The target was a CdiI immunity protein domain-containing protein from Gammaproteobacteria.

Target sequence: MSGFESFVVDAQQCAALFRLGRDVEAGLAMIELIDEMHPRLDSTPRESQQQWAFLLGEMFACQEAQNWLALADYLEYELVEILTDNLSL

Starting nanobody (VHH), numbered sequentially along the chain: EVQLVESGGGLVQPGGSLRLSCAASGFIFEISILSWVRQAPGKGLEWVAVISGLSGSTDYVDSVKGRFTISRDNAKKSLYLQMNSLRAEDTAVYYCARIFNFTGDPFGSLIVVRGQGTLVTVSS

Predicted complex (target, then binder):
Amino acid sequence: MSGFESFVVDAQQCAALFRLGRDVEAGLAMIELIDEMHPRLDSTPRESQQQWAFLLGEMFACQEAQNWLALADYLEYELVEILTDNLSL
Amino acid sequence: EVQLVESGGGLVQPGGSLRLSCAASGFIFEISILSWVRQAPGKGLEWVAVISGLSGSTDYVDSVKGRFTISRDNAKKSLYLQMNSLRAEDTAVYYCARIFNFTGDPFGSLIVVRGQGTLVTVSS
Repeated sequence: MSGFESFVVDAQQCAALFRLGRDVEAGLAMIELIDEMHPRLDSTPRESQQQWAFLLGEMFACQEAQNWLALADYLEYELVEILTDNLSL
Repeated sequence: EVQLVESGGGLVQPGGSLRLSCAASGFIFEISILSWVRQAPGKGLEWVAVISGLSGSTDYVDSVKGRFTISRDNAKKSLYLQMNSLRAEDTAVYYCARIFNFTGDPFGSLIVVRGQGTLVTVSS
């Protein structure tokens, strides 16, 4: 599996876990996903890298505030948008 | 691969100082919540200090407050613990840890990964 397709599935699954209230499981999955994605996103266009940097800040602010539903929204919508814009990579 | 490597431990007299370092790799260091935890001989893990990735805010257990300072250098992907006025009860293996905070209590969180530890012995 090359490219960002598996990351989209993982992000959607992670968001679903947060919405189900499975915060510990979701949080661990999110951290693993982000660690795997980050070096891959370094090869995307500069605009996508800027979107990614901003999104990372917002997502981890949600984590620190324990705002799990906002975090799920970022995973399901904003992160998936960045990934789908770069699926050919 | 995610790695955390501690260094700087050793033998020191009571009242002395040590600075622990932790070199991190394989994850996004600059936004990660990082912590020092310790384990005294025959005891469980104790939280020592935590530092936020976003605000850089810090927190400490009461027993070290005023004596220990946690800091980070995001450019070097390194975490530090400055330990001053060391006491015999500070003797422990100190671990650098990446944590996930799902409770809102900085010291009630999950250790995602930790290093091998570095031994600090405070003894005359």

All structures and changes in binding described here were predicted, not measured.

## Variant 1: G104Y and L110I

In the binder's CDR3, G104 had a backbone hydrogen bond to target Q66, and L110 rested against target L28. With G104Y and L110I, the binder was predicted to bind more weakly than its parent, the starting sequence. No reliable complex emerged, though tyrosine may have been too bulky for the turn beside Q66.

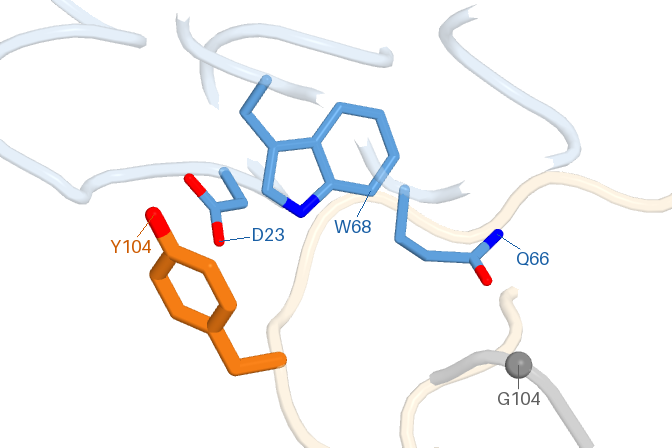
G104Y overlaid on the parent pose, with the old side chain gray, the new one orange and target D23, Q66 and W68 blue. Dashes in these pictures mark polar contacts in a single prediction; only those that persist from model to model count as bonds in the text.

## Variant 2: G26Y and T103H

Binder G26 in CDR1 only grazed target D35, as T103 in CDR3 did target Q66. G26Y with T103H was flagged for a predicted affinity loss. Both put rings at the edge of the interface, but the pose was too uncertain to show whether either caused crowding.

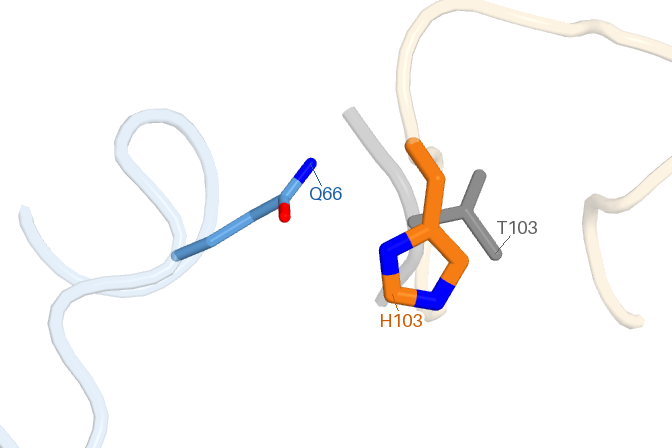
T103H beside target Q66.

## Variant 3: I31T and S52A

Binder I31 in CDR1 lay against target L56 and F60, while S52 in CDR2 brushed target E64. I31T with S52A was a heavy loser in predicted binding and could not be placed reliably. A smaller, more polar threonine plausibly covered the hydrophobic patch poorly, although losing the serine hydroxyl may also have mattered.

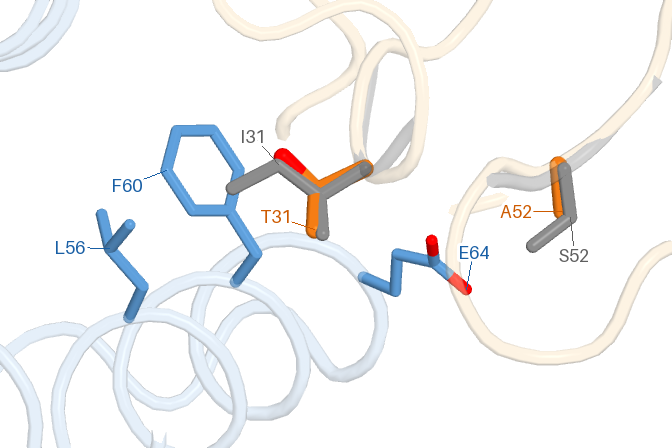
I31T and S52A overlaid on the parent pose, with target L56, F60 and E64.

## Variant 4: F27N and L54V

Binder F27 made marginal contact with target D35, and L54 in CDR2 covered target F60 and A61. The predicted outcome for F27N with L54V, relative to the parent sequence, was a loss. The pose was unresolved. Valine may have filled the site less well, or CDR1 may have needed its phenylalanine for support.

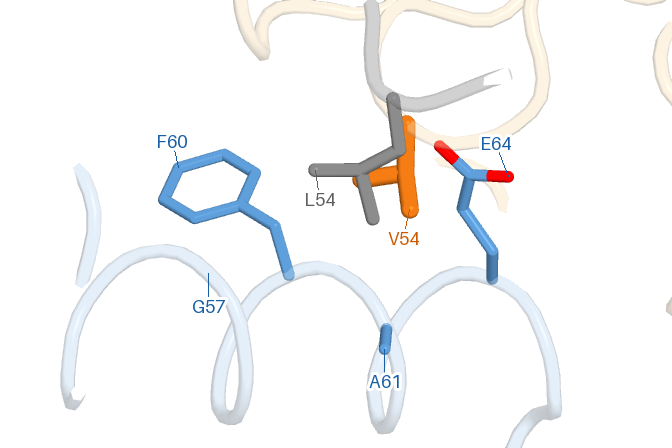
L54V near target G57, F60, A61 and E64.

## Variant 5: I31L and T103Q

I31L reshaped the binder side chain on target L56 and F60, and T103Q lengthened the one skimming target Q66. The pair was classified as roughly neutral for predicted affinity and was not kept. Both new residues retained the old contacts, suggesting that the hydrophobic patch accepted either branching pattern.

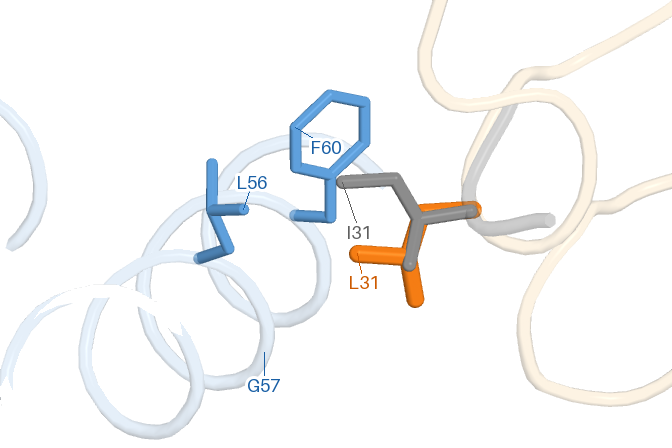
I31L with target L56, G57 and F60.

## Variant 6: G53T and T103V

Binder G53 and T103 scarcely reached target E64 and Q66, respectively. With G53T and T103V, modelled binding was weaker than the parent's. No dependable pose was available, but a branched residue in place of glycine could have strained the CDR2 turn.

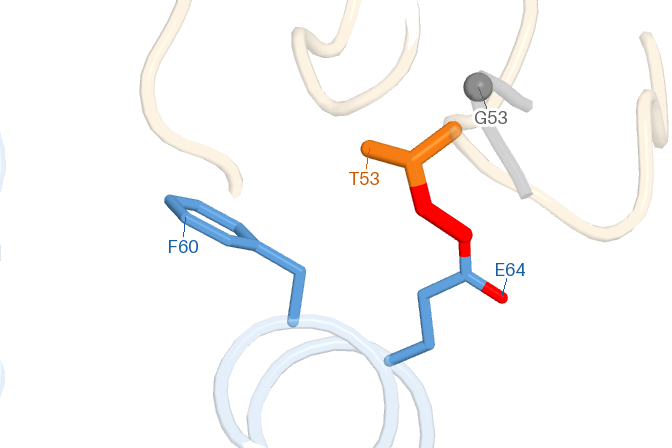
G53T near target F60 and E64.

## Variant 7: L54I and L110I

Binder L54 sat on target F60 and A61, and binder L110 on target L28. L54I with L110I was flagged for a predicted affinity gain and became the parent sequence.

I54 kept its neighbours and added packing and a backbone hydrogen bond to target E64, which also gained a hydrogen bond from binder S55. I110 merely brushed target V24. A better seating of CDR2 around the glutamate seemed the likely reason, though neither substitution was tested alone.

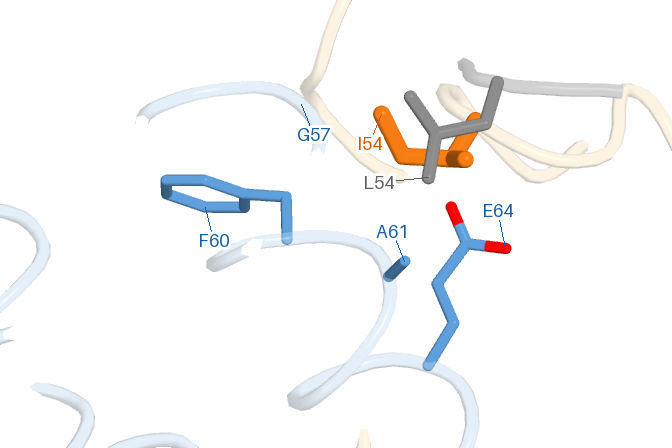
L54I with target G57, F60, A61 and E64.

## Variant 8: I28V and F102L

Binder I28 in CDR1 contacted target H38 and L56, and F102 in CDR3 contacted target V24 and W68. I28V with F102L counted as a loser in predicted binding. Those contacts persisted and L102 also reached target D23, but binder N101 lost its backbone hydrogen bond to target Q66. The smaller side chains may have fitted less snugly or let CDR3 shift.

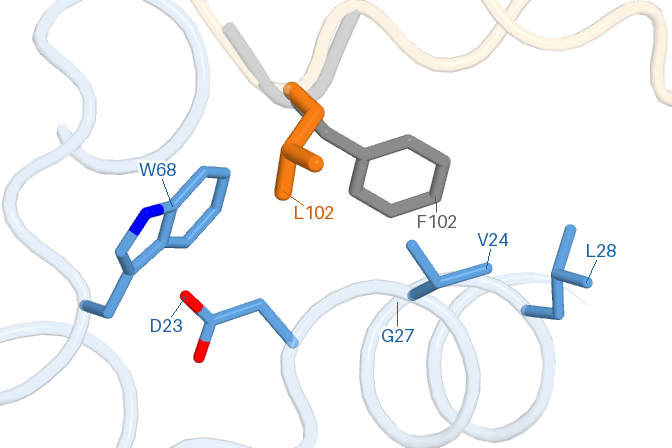
F102L among target D23, V24, G27, L28 and W68.

## Variant 9: I31F and T103G

In the parent, binder I31 leaned on target F60, and T103 lightly touched target Q66. The computed binding outcome for I31F with T103G was a wash, so the parent stayed. F31 spread across target L56, G57 and F60, but hydrogen bonds from binder S55 to target E64 and binder N101 to target Q66 disappeared. These changes may have cancelled out.

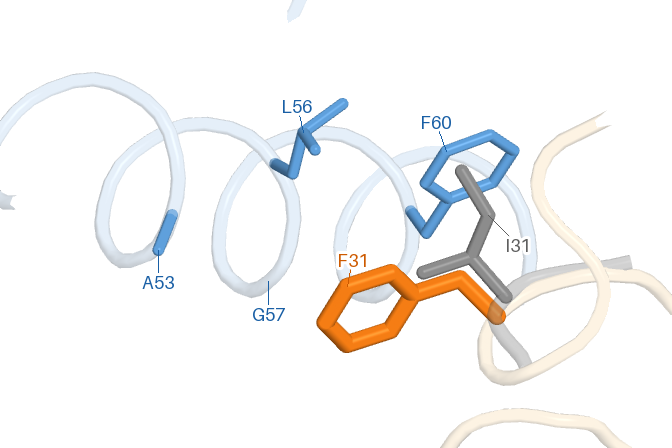
I31F with target A53, L56, G57 and F60.

## Variant 10: R98K and G104E

In CDR3, R98 formed a salt bridge with target D35, and the G104 backbone hydrogen-bonded to target Q66. R98K with G104E was classified as sharply reducing predicted affinity and gave no trustworthy pose. Lysine kept the charge but may have lacked arginine's reach, while glutamate may have distorted the glycine turn.

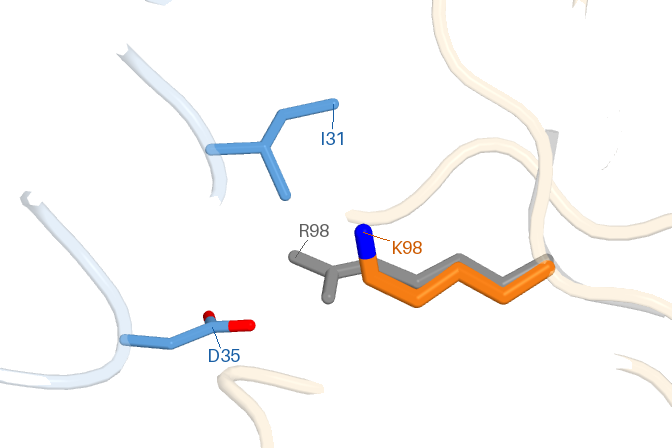
R98K overlaid on the parent pose, with target I31 and D35.

## Variant 11: S55K and R98E

Binder S55 hydrogen-bonded to target E64 through both backbone and side chain, while R98 paired with target D35. The S55K and R98E variant was expected to bind far more weakly than the parent. Its placement was uncertain, but a glutamate facing D35 would probably turn attraction into repulsion, and the serine hydroxyl was gone too.

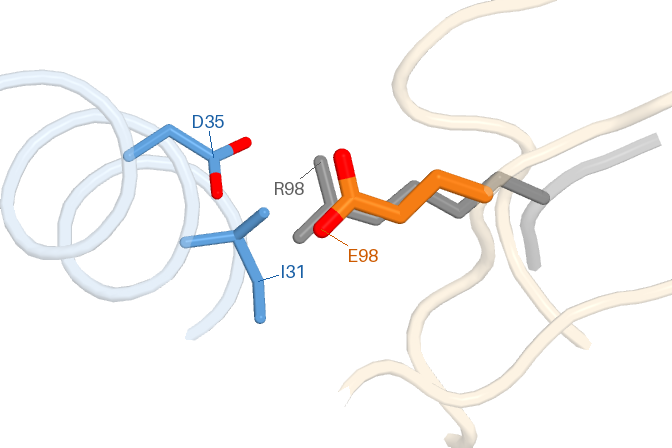
R98E near target I31 and D35.

## Variant 12: F100S and T103S

F100 in CDR3 nestled among target G27, I31, Q63 and W68, whereas T103 grazed target Q66. F100S with T103S drew a flag for a predicted affinity loss. S100 only skimmed target L28 and I31, and S103 target V24. Binder F102 gained packing on target G27 and M30, and binder N101 a hydrogen bond to the target Q63 backbone, apparently too little to replace the aromatic ring.

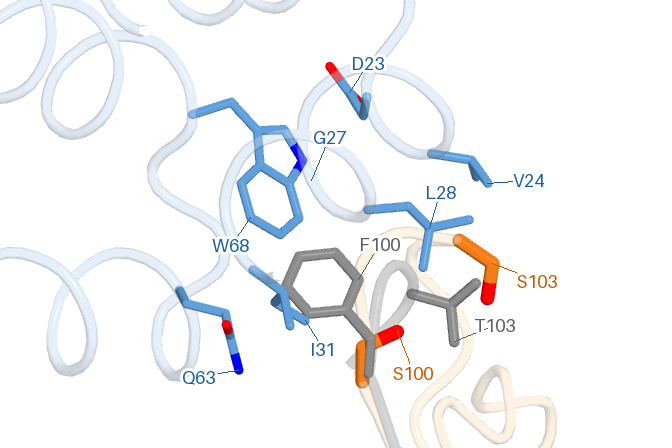
F100S and T103S with target D23, V24, G27, L28, I31, Q63 and W68.

## Variant 13: T103S and V112I

In CDR3, T103 hardly touched target Q66, and V112 only just reached target L28 and I31. T103S with V112I was a winner in predicted binding, and both were carried forward. S103 stayed peripheral, while I112 settled against target I31. Its extra carbon probably improved the hydrophobic fit, though serine may have contributed.

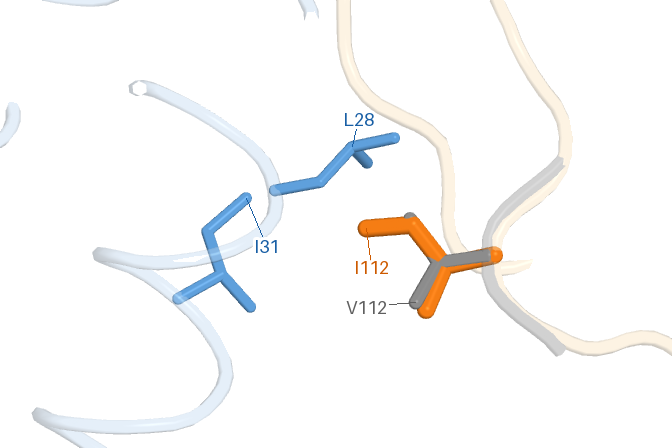
V112I beside target L28 and I31.

## Variant 14: I28Q and G53K

Binder I28 lay on target H38 and L56, and the G53 backbone now hydrogen-bonded to target E64. Against the new parent, the predicted outcome for I28Q with G53K was a large loss. Contacts could not be assigned. Glutamine may have been too polar for its site, and lysine too large for the CDR2 turn despite its complementary charge.

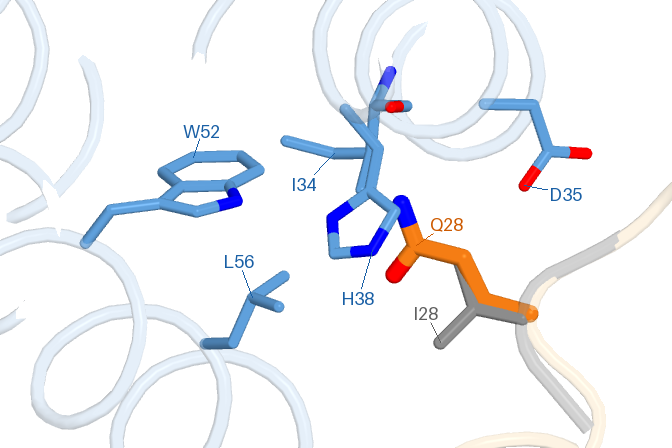
I28Q overlaid on the parent pose, with target I34, D35, H38, W52 and L56.

## Variant 15: I28R and F100S

I28R put a charge on the binder position facing target H38 and L56. F100S removed the ring lying among target V24, G27, L28, I31, Q63 and W68. The prediction classed the pair as strongly affinity-reducing, with no credible pose. Giving up hydrophobic anchors in both CDR1 and CDR3 was the likely cause.

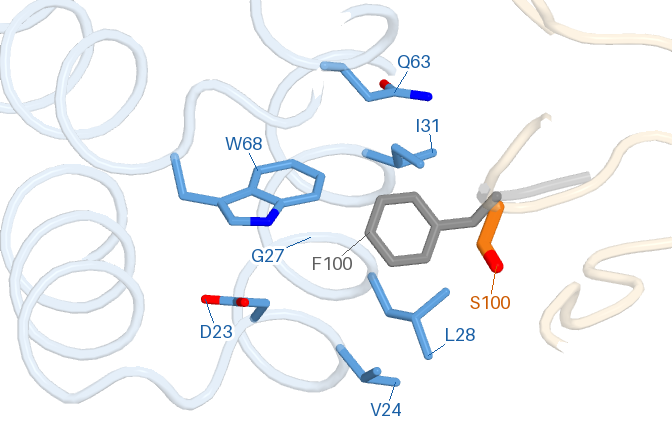
F100S overlaid on the parent pose, with target D23, V24, G27, L28, I31, Q63 and W68.

## Variant 16: I54V and S103G

Binder I54 contacted target F60, A61 and E64, with a backbone hydrogen bond to the last, and S103 brushed target Q66. With I54V and S103G, predicted binding was far weaker than the parent's. Both positions kept their contacts and binder F100 lost only target V24, which did not explain so large a drop. Valine at 54 had also appeared in variant 4, hinting that it was too small.

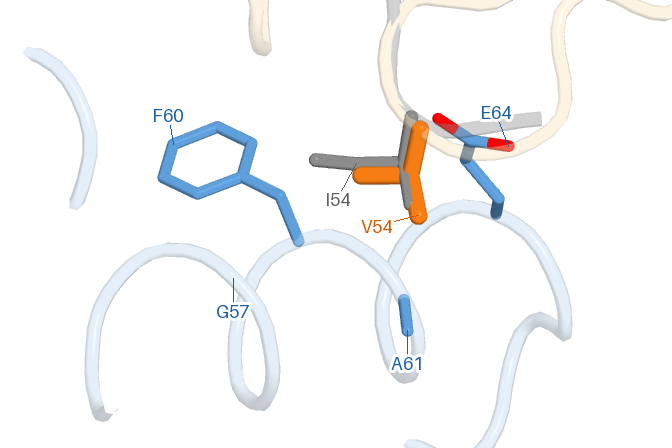
I54V with target G57, F60, A61 and E64.

## Variant 17: G53K and I112M

Binder G53 held target E64 through its backbone, and I112 pressed on target I31. G53K with I112M was flagged for a large predicted affinity loss, and its pose remained uncertain. Every variant replacing G53 had fared worse, consistent with little room there, although each carried a second substitution.

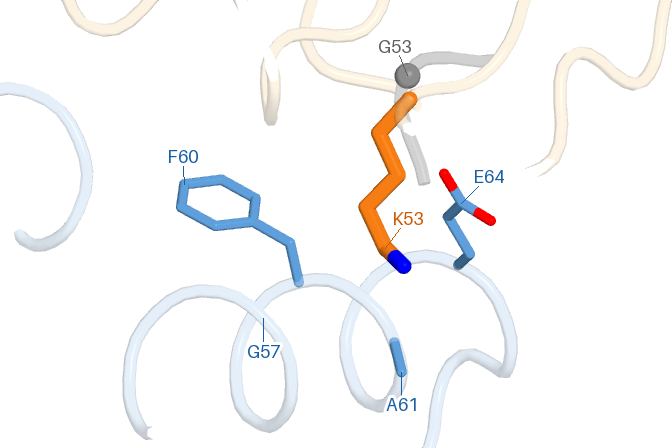
G53K near target G57, F60, A61 and E64.

## Variant 18: S55Y and F102P

Binder S55 made backbone and side-chain hydrogen bonds to target E64, and F102 rested on target V24. S55Y with F102P came out a winner in predicted binding and became the parent sequence.

Y55 kept the backbone bond and lay against target A61 and E64, while binder S52 gained packing and a hydrogen bond to that glutamate. P102 still touched V24. Closer enclosure of E64, a CDR3 stiffened by proline, or both could explain the gain.

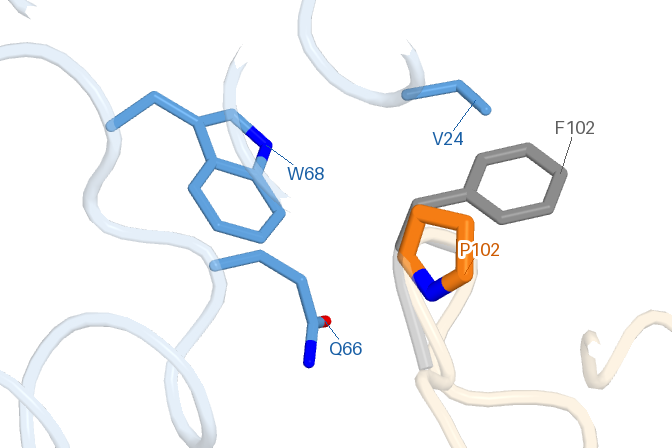
F102P with target V24, Q66 and W68.

## What the predictions favored

The best design carried L54I, S55Y, F102P, T103S, L110I and V112I. It was predicted to bind far better than the start, with a confidently modelled interface.

Final sequence: EVQLVESGGGLVQPGGSLRLSCAASGFIFEISILSWVRQAPGKGLEWVAVISGIYGSTDYVDSVKGRFTISRDNAKKSLYLQMNSLRAEDTAVYYCARIFNPSGDPFGSIIIVRGQGTLVTVSS

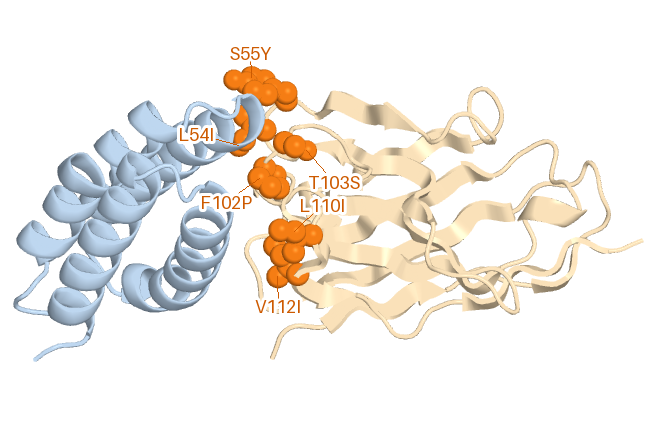
The final complex, with the target pale blue, the binder pale orange and side chains that differ from the start as orange spheres.

The predictions favored hydrophobic cover for the target's helices. In CDR3, this meant aromatic F100 among target V24, G27, L28, I31, Q63 and W68, supported by P102 on target V24, I110 on target L28 and I112 on target I31. In CDR1, it meant I28 against target H38 and L56, and a sizeable nonpolar residue at 31 against target F60, where variants with isoleucine, leucine or phenylalanine fared similarly.

The target's acidic residues supplied the polar anchors. D35 paired with binder R98, while E64 was held by the binder's S52 hydroxyl and the backbone of G53, I54 and Y55, with the last two also packing on the helix. Binder position 103 stayed peripheral.

Because substitutions came in pairs, individual effects remained inferences. With that limit, the predictions argued against polar residues at binder positions 28, 31 and 100, valine at 54, replacing R98 even with lysine, and larger residues in place of G53 or G104.